Substitutions in a nanobody directed at a bacterial MoaD/ThiS family protein

The target was a bacterial MoaD/ThiS family protein with the sequence: MSRNGVTLKFYGPWQRAAGVEELFMPQDGVTTVRCLLKKLEARCGEEFSSHGEGLVCLYDSEKGPRALDLDEEILPGSTILFLGIVESG

The starting nanobody, numbered sequentially rather than by an antibody scheme, was: QWQLVESGGGLVQAGGSLRLSCTASGFGGRILLMGWYRQTAGNEREWVAFINPGEQEFYADSVKGRFTISRDNAKNTVYLQMNSLKPEDTAVYYCAAFVLTESFYFHWGQGTPVTVSS

Folding the sequences together gives this model.
Amino acid sequence: MSRNGVTLKFYGPWQRAAGVEELFMPQDGVTTVRCLLKKLEARCGEEFSSHGEGLVCLYDSEKGPRALDLDEEILPGSTILFLGIVESG
Amino acid sequence: QWQLVESGGGLVQAGGSLRLSCTASGFGGRILLMGWYRQTAGNEREWVAFINPGEQEFYADSVKGRFTISRDNAKNTVYLQMNSLKPEDTAVYYCAAFVLTESFYFHWGQGTPVTVSS
Repeated sequence: MSRNGVTLKFYGPWQRAAGVEELFMPQDGVTTVRCLLKKLEARCGEEFSSHGEGLVCLYDSEKGPRALDLDEEILPGSTILFLGIVESG
Repeated sequence: QWQLVESGGGLVQAGGSLRLSCTASGFGGRILLMGWYRQTAGNEREWVAFINPGEQEFYADSVKGRFTISRDNAKNTVYLQMNSLKPEDTAVYYCAAFVLTESFYFHWGQGTPVTVSS
């Protein structure tokens, strides 16, 4: 049974901007990265998305992280990773 | 031209260990995640583990506690330490990378075979 919402996990600059490592965001039906970012701006400040140069992934424990486009549909019960740009080398 | 080069595969007894390596080179963009998938014949590739450049580790449930991913930032290399190997771990292991250029791209290596015998 799916939960009515999405679980967001924040890393790097995203984690600092969100102030938490993980957040559950209630959602009736599908959402998108674009919609999630607007909600996060409302909770965490308008500059949240401007600090978030990086990768936003749909997490799947069997298939692994998959990059999401801004308008790609995200089903309830999904886990979304907000990965910041931290380069080595 | 970019490359992902895997090594370290082979034949090992159940309960044994192997260490896989993957070196990335020639990417024109930023590598945001590197890690491993595995595939048996006739099945979809199964995710194993990823690590980001900040060394945060992500594992599939089936390998948690047995496998450890790590990164050598100076060599642009990731490692998969596989302990307590089971016959069910037999697969071709593929290095994978998410890379940012003007878009996000997902890239695969050639694969390194691992056989775990009982």

All structures and outcomes described here were computed predictions, not measurements.

The first candidate changed the binder's phenylalanine 50 to isoleucine and proline 53 to serine, which would probably compromise binding. Neither this CDR2 variant nor the starting nanobody could be placed reliably on the target, so contacts offered no explanation.

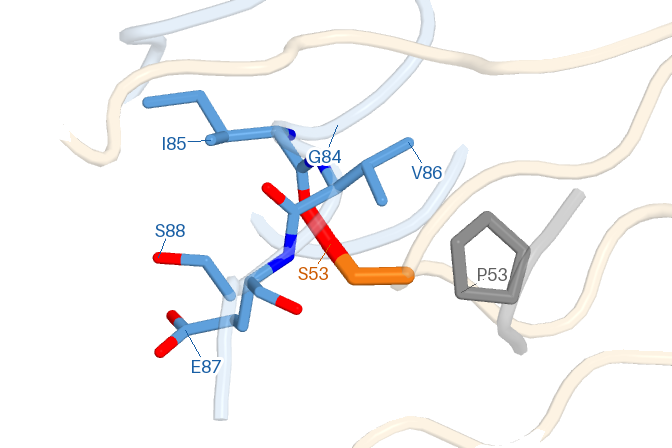
Proline 53 to serine near target residues Gly84 to Ser88, with the old side chain gray, the new one orange and the target's residues blue. Throughout, dashed lines are the polar contacts of just the one model drawn; the text goes by what most predictions agree on, which may be fewer bonds.

Changing leucine 100 to arginine in CDR3 yielded a binder expected to grip about as firmly as the parent sequence, meaning the best design so far. Its placement was still uncertain, and the substitution was not kept.

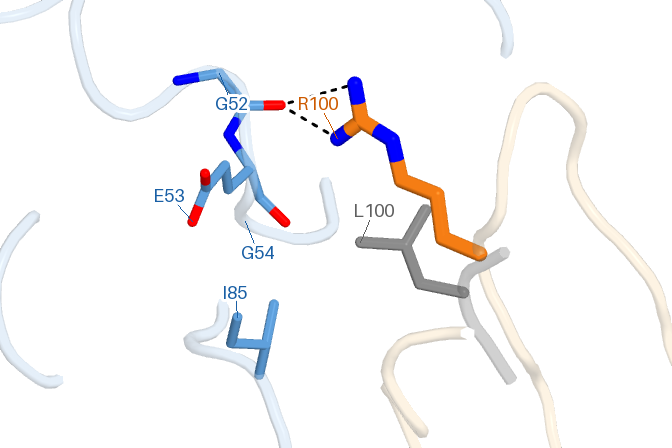
Leucine 100 to arginine, with target Glu53, Gly54 and Ile85.

The next candidate, proline 53 to valine with phenylalanine 58 to aspartate in CDR2, was predicted to be a looser binder. It too lacked a dependable binding geometry and was set aside.

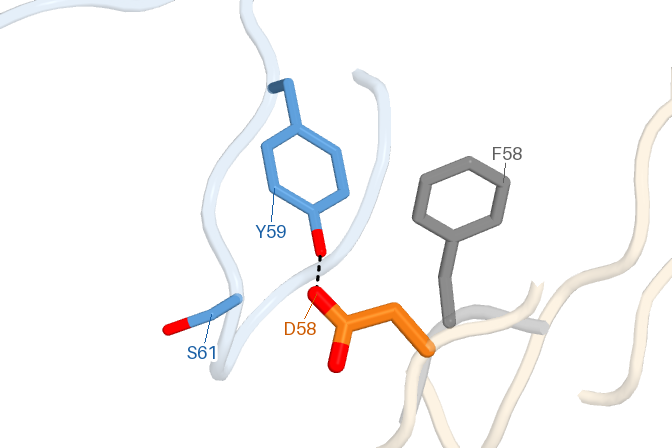
Phenylalanine 58 to aspartate near target Tyr59 and Ser61, with the old binder laid onto the new pose.

Modelling indicated that phenylalanine 98 to tyrosine in CDR3 strengthened the interface. A credible complex emerged, in which Tyr98 lay against target Leu55, Arg66 and Ala67 and hydrogen-bonded to the backbone of Pro65 and Ala67. Tyrosine differs from phenylalanine only by a hydroxyl group, which probably supplied a directional anchor while the ring provided packing. This candidate became the parent sequence.

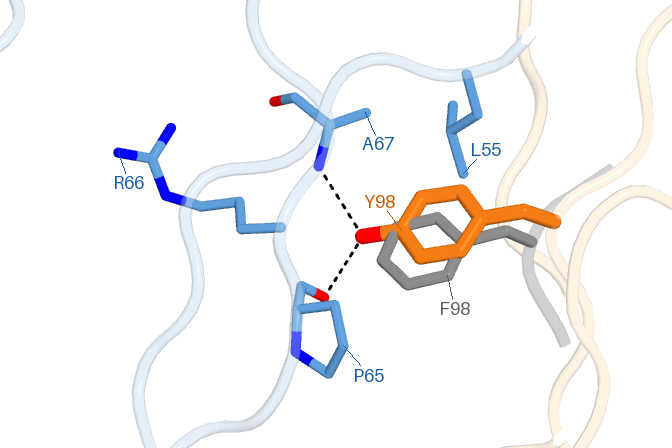
Phenylalanine 98 to tyrosine, with target Leu55, Pro65, Arg66 and Ala67.

Relative to that parent, isoleucine 31 to methionine with tyrosine 59 to leucine made the predicted interaction neither clearly stronger nor weaker. Binder position 31, in CDR1, made no lasting contact with either side chain, and position 59, in CDR2, only grazed the target's own Tyr59. Elsewhere, binder Arg30 reached target Glu87 and Tyr98 lost its hydrogen bond to target Pro65. The parent was retained.

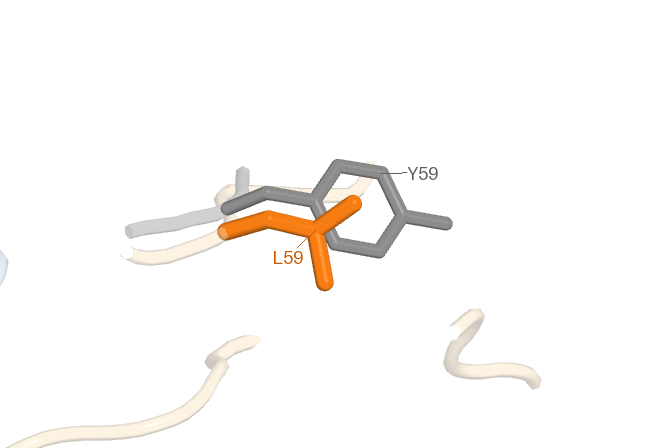
Tyrosine 59 to leucine in the binder, with no target residue near enough to draw.

Changing tyrosine 98 to leucine weakened predicted binding. The tyrosine had packed against the target and bonded to its backbone, whereas the leucine variant could not be placed with confidence and was discarded. Together with the earlier phenylalanine, this suggested that hydrophobic bulk alone was insufficient here.

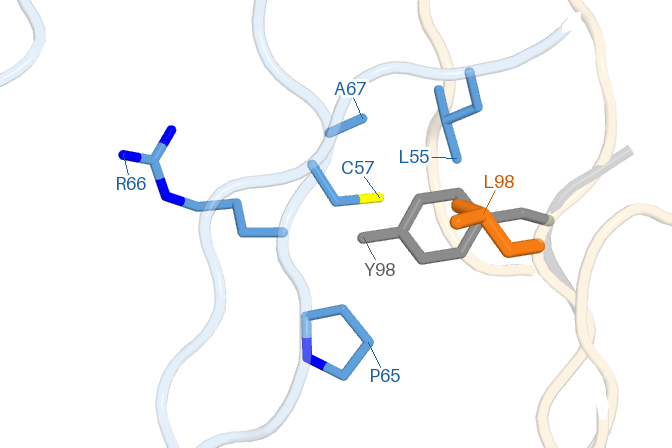
Tyrosine 98 to leucine, with target Leu55, Pro65, Arg66 and Ala67.

Changing phenylalanine 27 to tyrosine and proline 53 to tyrosine would probably leave binding much as it was. Position 27 in CDR1 had no consistent contact before or after, while position 53 exchanged target Val86 for Glu87 and Ser88. The larger ring apparently moved a contact without improving it, and neither substitution was kept.

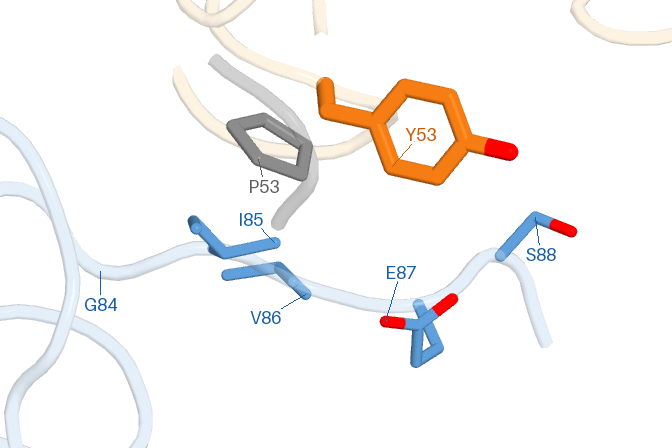
Proline 53 to tyrosine, with target Val86, Glu87 and Ser88.

Glutamine 56 to aspartate in CDR2, with phenylalanine 104 to tryptophan in CDR3, yielded a binder predicted to grip more firmly. Asp56 rested on target Tyr11 as the glutamine had, and Trp104 touched target Leu55, where the phenylalanine had also touched Gly54. Binder Tyr37 and Tyr98 lost hydrogen bonds to target Lys63 and Pro65, respectively, and binder Trp47 left target Glu62. The contacts therefore did not explain the gain, although the broader indole may have covered the target's leucine better. Both substitutions were carried forward.

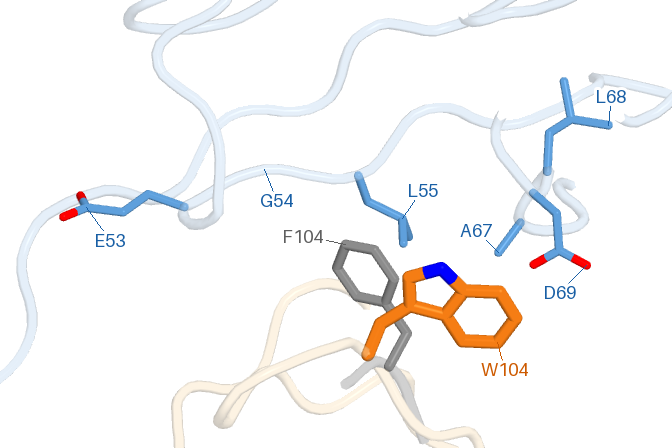
Phenylalanine 104 to tryptophan, with target Gly54, Leu55 and Ala67.

The candidate combining phenylalanine 58 to isoleucine with tyrosine 98 to leucine was computed to be a looser binder than its parent. Phe58 had spanned target Tyr11, Tyr59 and Leu81, but Ile58 met only Leu83. Leu98 kept target Leu55 while losing the packing and hydrogen bond at Ala67. The nanobody shifted, and new hydrogen bonds from its Tyr37 and Trp47 apparently did not compensate. The pair was dropped.

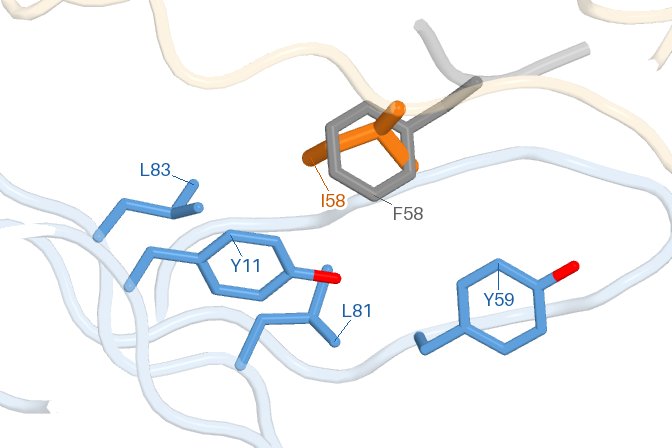
Phenylalanine 58 to isoleucine, with target Tyr11, Tyr59, Leu81 and Leu83.

According to the model, tyrosine 98 to methionine with tryptophan 104 to phenylalanine weakened the interface. Both positions still touched target Leu55, and Phe104 also reached target Ala67, but Met98 neither packed against that alanine nor bonded to its backbone. This fitted a need for the tyrosine hydroxyl, though the smaller ring at 104 may have contributed. The parent was unchanged.

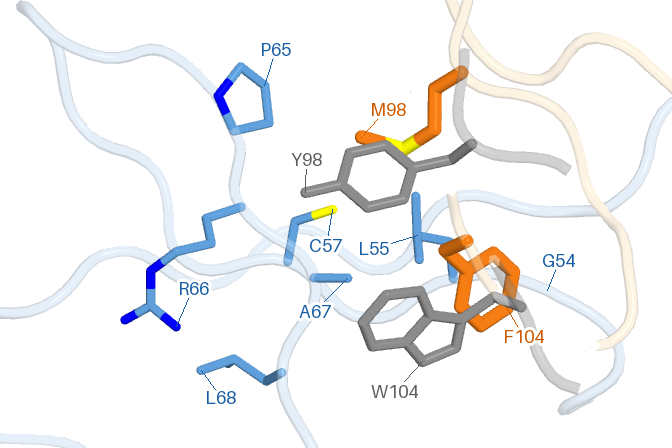
Tryptophan 104 to phenylalanine and tyrosine 98 to methionine, with target Gly54, Leu55, Pro65 and Ala67.

Relative to the parent sequence, leucine 33 to isoleucine in CDR1 with phenylalanine 50 to isoleucine made the predicted interaction far weaker. Leu33 had contacted target Leu55, Pro65 and Leu83, and Phe50 had rested on the same proline. Afterwards no reliable complex remained, and the candidate was rejected. Beta-branched side chains may have fitted this hydrophobic patch poorly, but the two effects could not be separated.

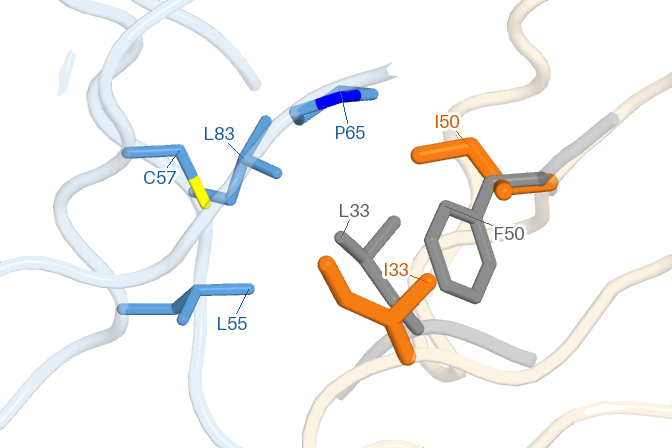
Leucine 33 to isoleucine and phenylalanine 50 to isoleucine, with target Leu55, Pro65 and Leu83.

Arginine 30 to histidine in CDR1, together with proline 53 to serine, improved predicted binding. His30 kept the arginine's contact with target Ile85 but gave up its salt bridge to Glu53. Ser53 only brushed target Gly84, Ile85 and Val86, where the proline had packed against Val86, and binder Trp47 gained target Tyr59. The salt bridge was evidently dispensable, and the altered loops may have let the framework settle more closely. Both substitutions entered the parent sequence.

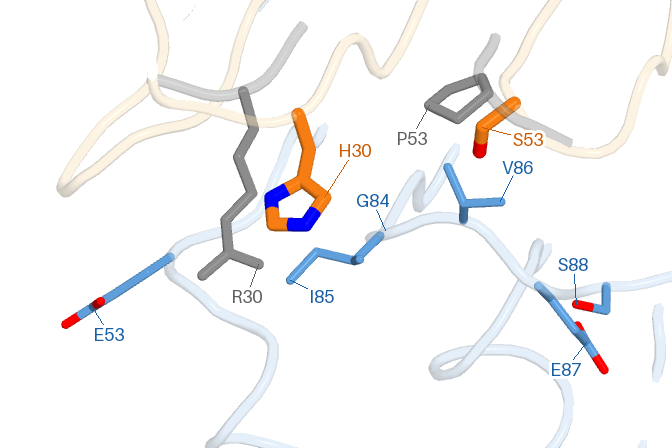
Arginine 30 to histidine and proline 53 to serine, with target Glu53, Gly84, Ile85 and Val86.

Changing leucine 33 to arginine and tyrosine 59 to threonine would probably compromise binding severely. The variant had no trustworthy placement and was not kept. Binder Tyr59 had only skimmed target Tyr59 and Ser61, so the likelier cause was the introduction of a charge where Leu33 had sat among the target's nonpolar Leu55, Pro65 and Leu83.

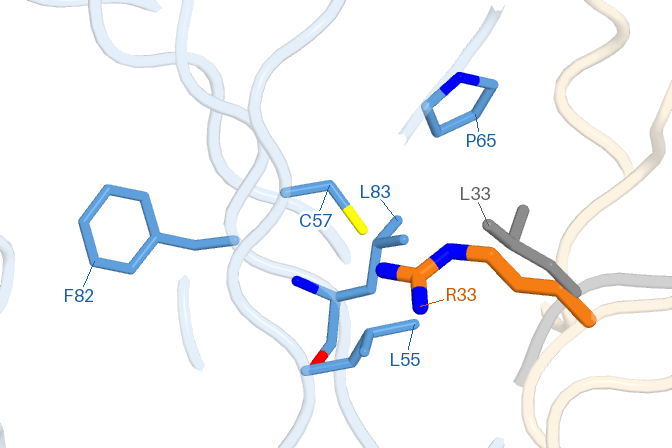
Leucine 33 to arginine near target Leu55, Pro65 and Leu83, with the variant laid onto the earlier design's pose.

Histidine 30 to tyrosine with asparagine 52 to serine yielded a binder expected to hold the target more firmly. Tyr30 retained target Ile85 and added a hydrogen bond to the backbone of Val86, while Ser52 in CDR2 lost the asparagine's marginal contacts with target Tyr11 and Leu83. Binder Leu32 and Phe58 now reached target Leu83, and Trp104 bonded to the backbone of target Gly54. These gains plausibly outweighed lost packing at binder Leu33, Leu100 and Trp104. The pair was carried forward, with neither substitution tested alone.

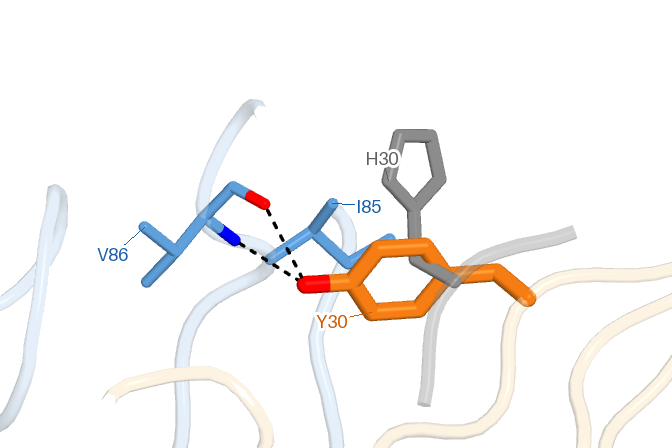
Histidine 30 to tyrosine, with target Ile85 and Val86.

The candidate pairing glycine 29 to serine with phenylalanine 58 to isoleucine was modelled as a looser binder. Position 29 in CDR1 made no stable contact in either form. Ile58 kept target Leu81 and Leu83 and gained Pro65, but lost Tyr11 and Tyr59. The nanobody shifted, and its Tyr30 parted from target Ile85 and Val86, suggesting that the ring at 58 had helped to set the orientation. The parent was retained.

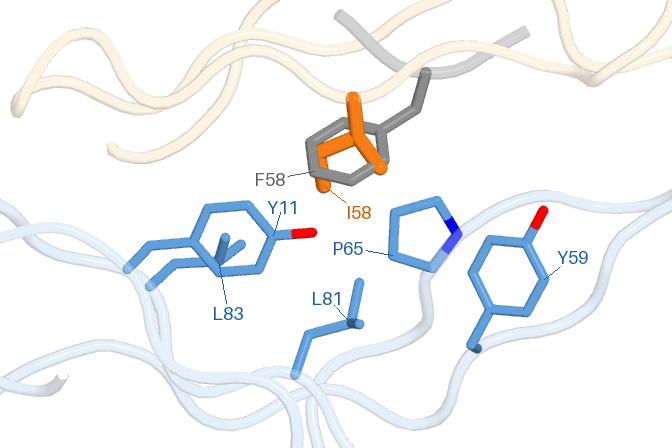
Phenylalanine 58 to isoleucine, with target Tyr11, Tyr59, Pro65, Leu81 and Leu83.

In the model, phenylalanine 58 to isoleucine with leucine 100 to arginine left the interface about as strong as before. Ile58 again traded the target's tyrosines for Pro65, the nanobody moved, and Tyr30 lost its hydrogen bond. However, Arg100 formed a salt bridge with target Glu53, whereas the leucine had merely grazed target Ile85. That charge pair may have offset the loss of the ring, but with no net gain the candidate was not adopted.

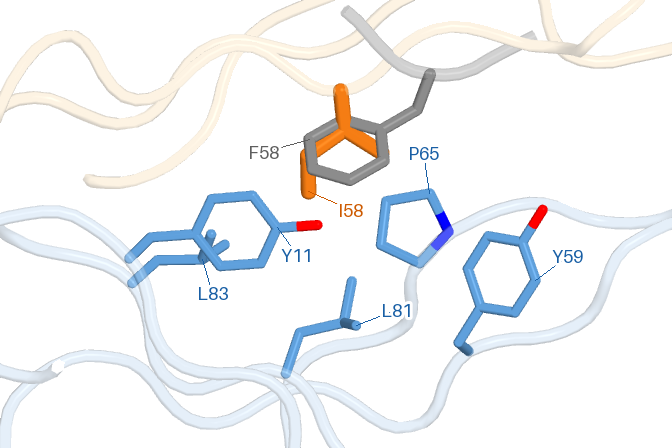
Phenylalanine 58 to isoleucine among target Tyr11, Tyr59, Pro65, Leu81 and Leu83.

Relative to the parent sequence, tyrosine 30 to serine with leucine 32 to tyrosine, both in CDR1, made the predicted interaction far weaker. Ser30 still touched target Ile85 but no longer bonded to Val86. Tyr32 kept target Leu55 and exchanged Leu83 for Gly54 and Ile85. Binder Trp104 lost its hydrogen bond to target Gly54, and Phe58 lost target Tyr59. The bulkier residue at 32 may have disturbed these contacts, and new hydrogen bonds from binder Tyr37 and Ser53 did not rescue the candidate.

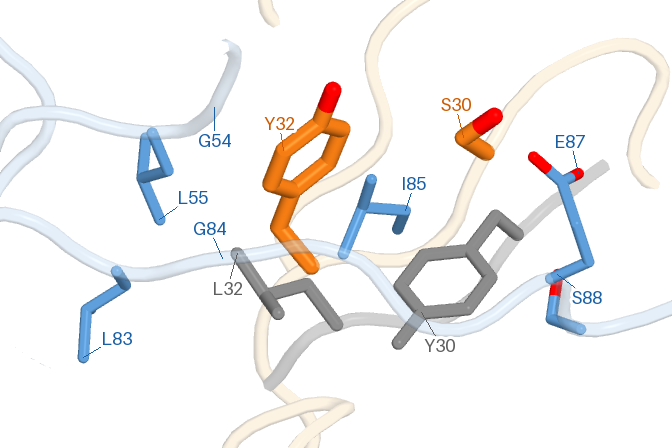
Leucine 32 to tyrosine and tyrosine 30 to serine, with target Gly54, Leu55, Leu83 and Ile85.

The best design overall carried Tyr30, Ser52, Ser53, Asp56, Tyr98 and Trp104. It was predicted to bind far better than the starting nanobody, with moderate confidence in its interface, and its sequence was: QWQLVESGGGLVQAGGSLRLSCTASGFGGYILLMGWYRQTAGNEREWVAFISSGEDEFYADSVKGRFTISRDNAKNTVYLQMNSLKPEDTAVYYCAAYVLTESWYFHWGQGTPVTVSS

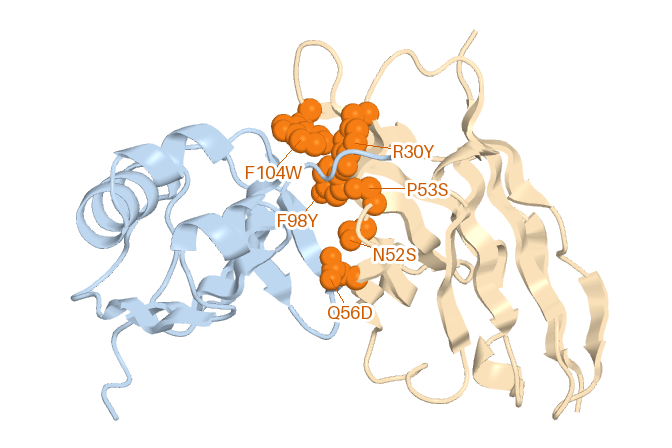
The final complex, with the target pale blue, the binder pale orange and side chains that differ from the start as orange spheres.

The predictions favored a binder that covered the nonpolar face of the target's strands and hydrogen-bonded to nearby backbone. The clearest preference was for tyrosine at binder position 98, against target Leu55 and Ala67, the only gain traced to a single substitution. Binder Leu32, Leu33 and Phe50 together covered target Leu55, Pro65 and Leu83, while framework Trp47 lay along the target segment from Tyr59 to Pro65. An aromatic ring at binder position 58 appeared to suit target Tyr11 and Tyr59, and binder Asp56 also rested on the former. Large aromatic residues at binder positions 30 and 104 combined packing with bonds to the target backbone at Val86 and Gly54.

The predictions disfavored phenylalanine or leucine at 98. On the less direct evidence of paired substitutions, they also disfavored methionine there, a charge at 33, isoleucine at 33 and 50, serine at 30 alongside tyrosine at 32, and removal of the ring at 58 without a compensating contact.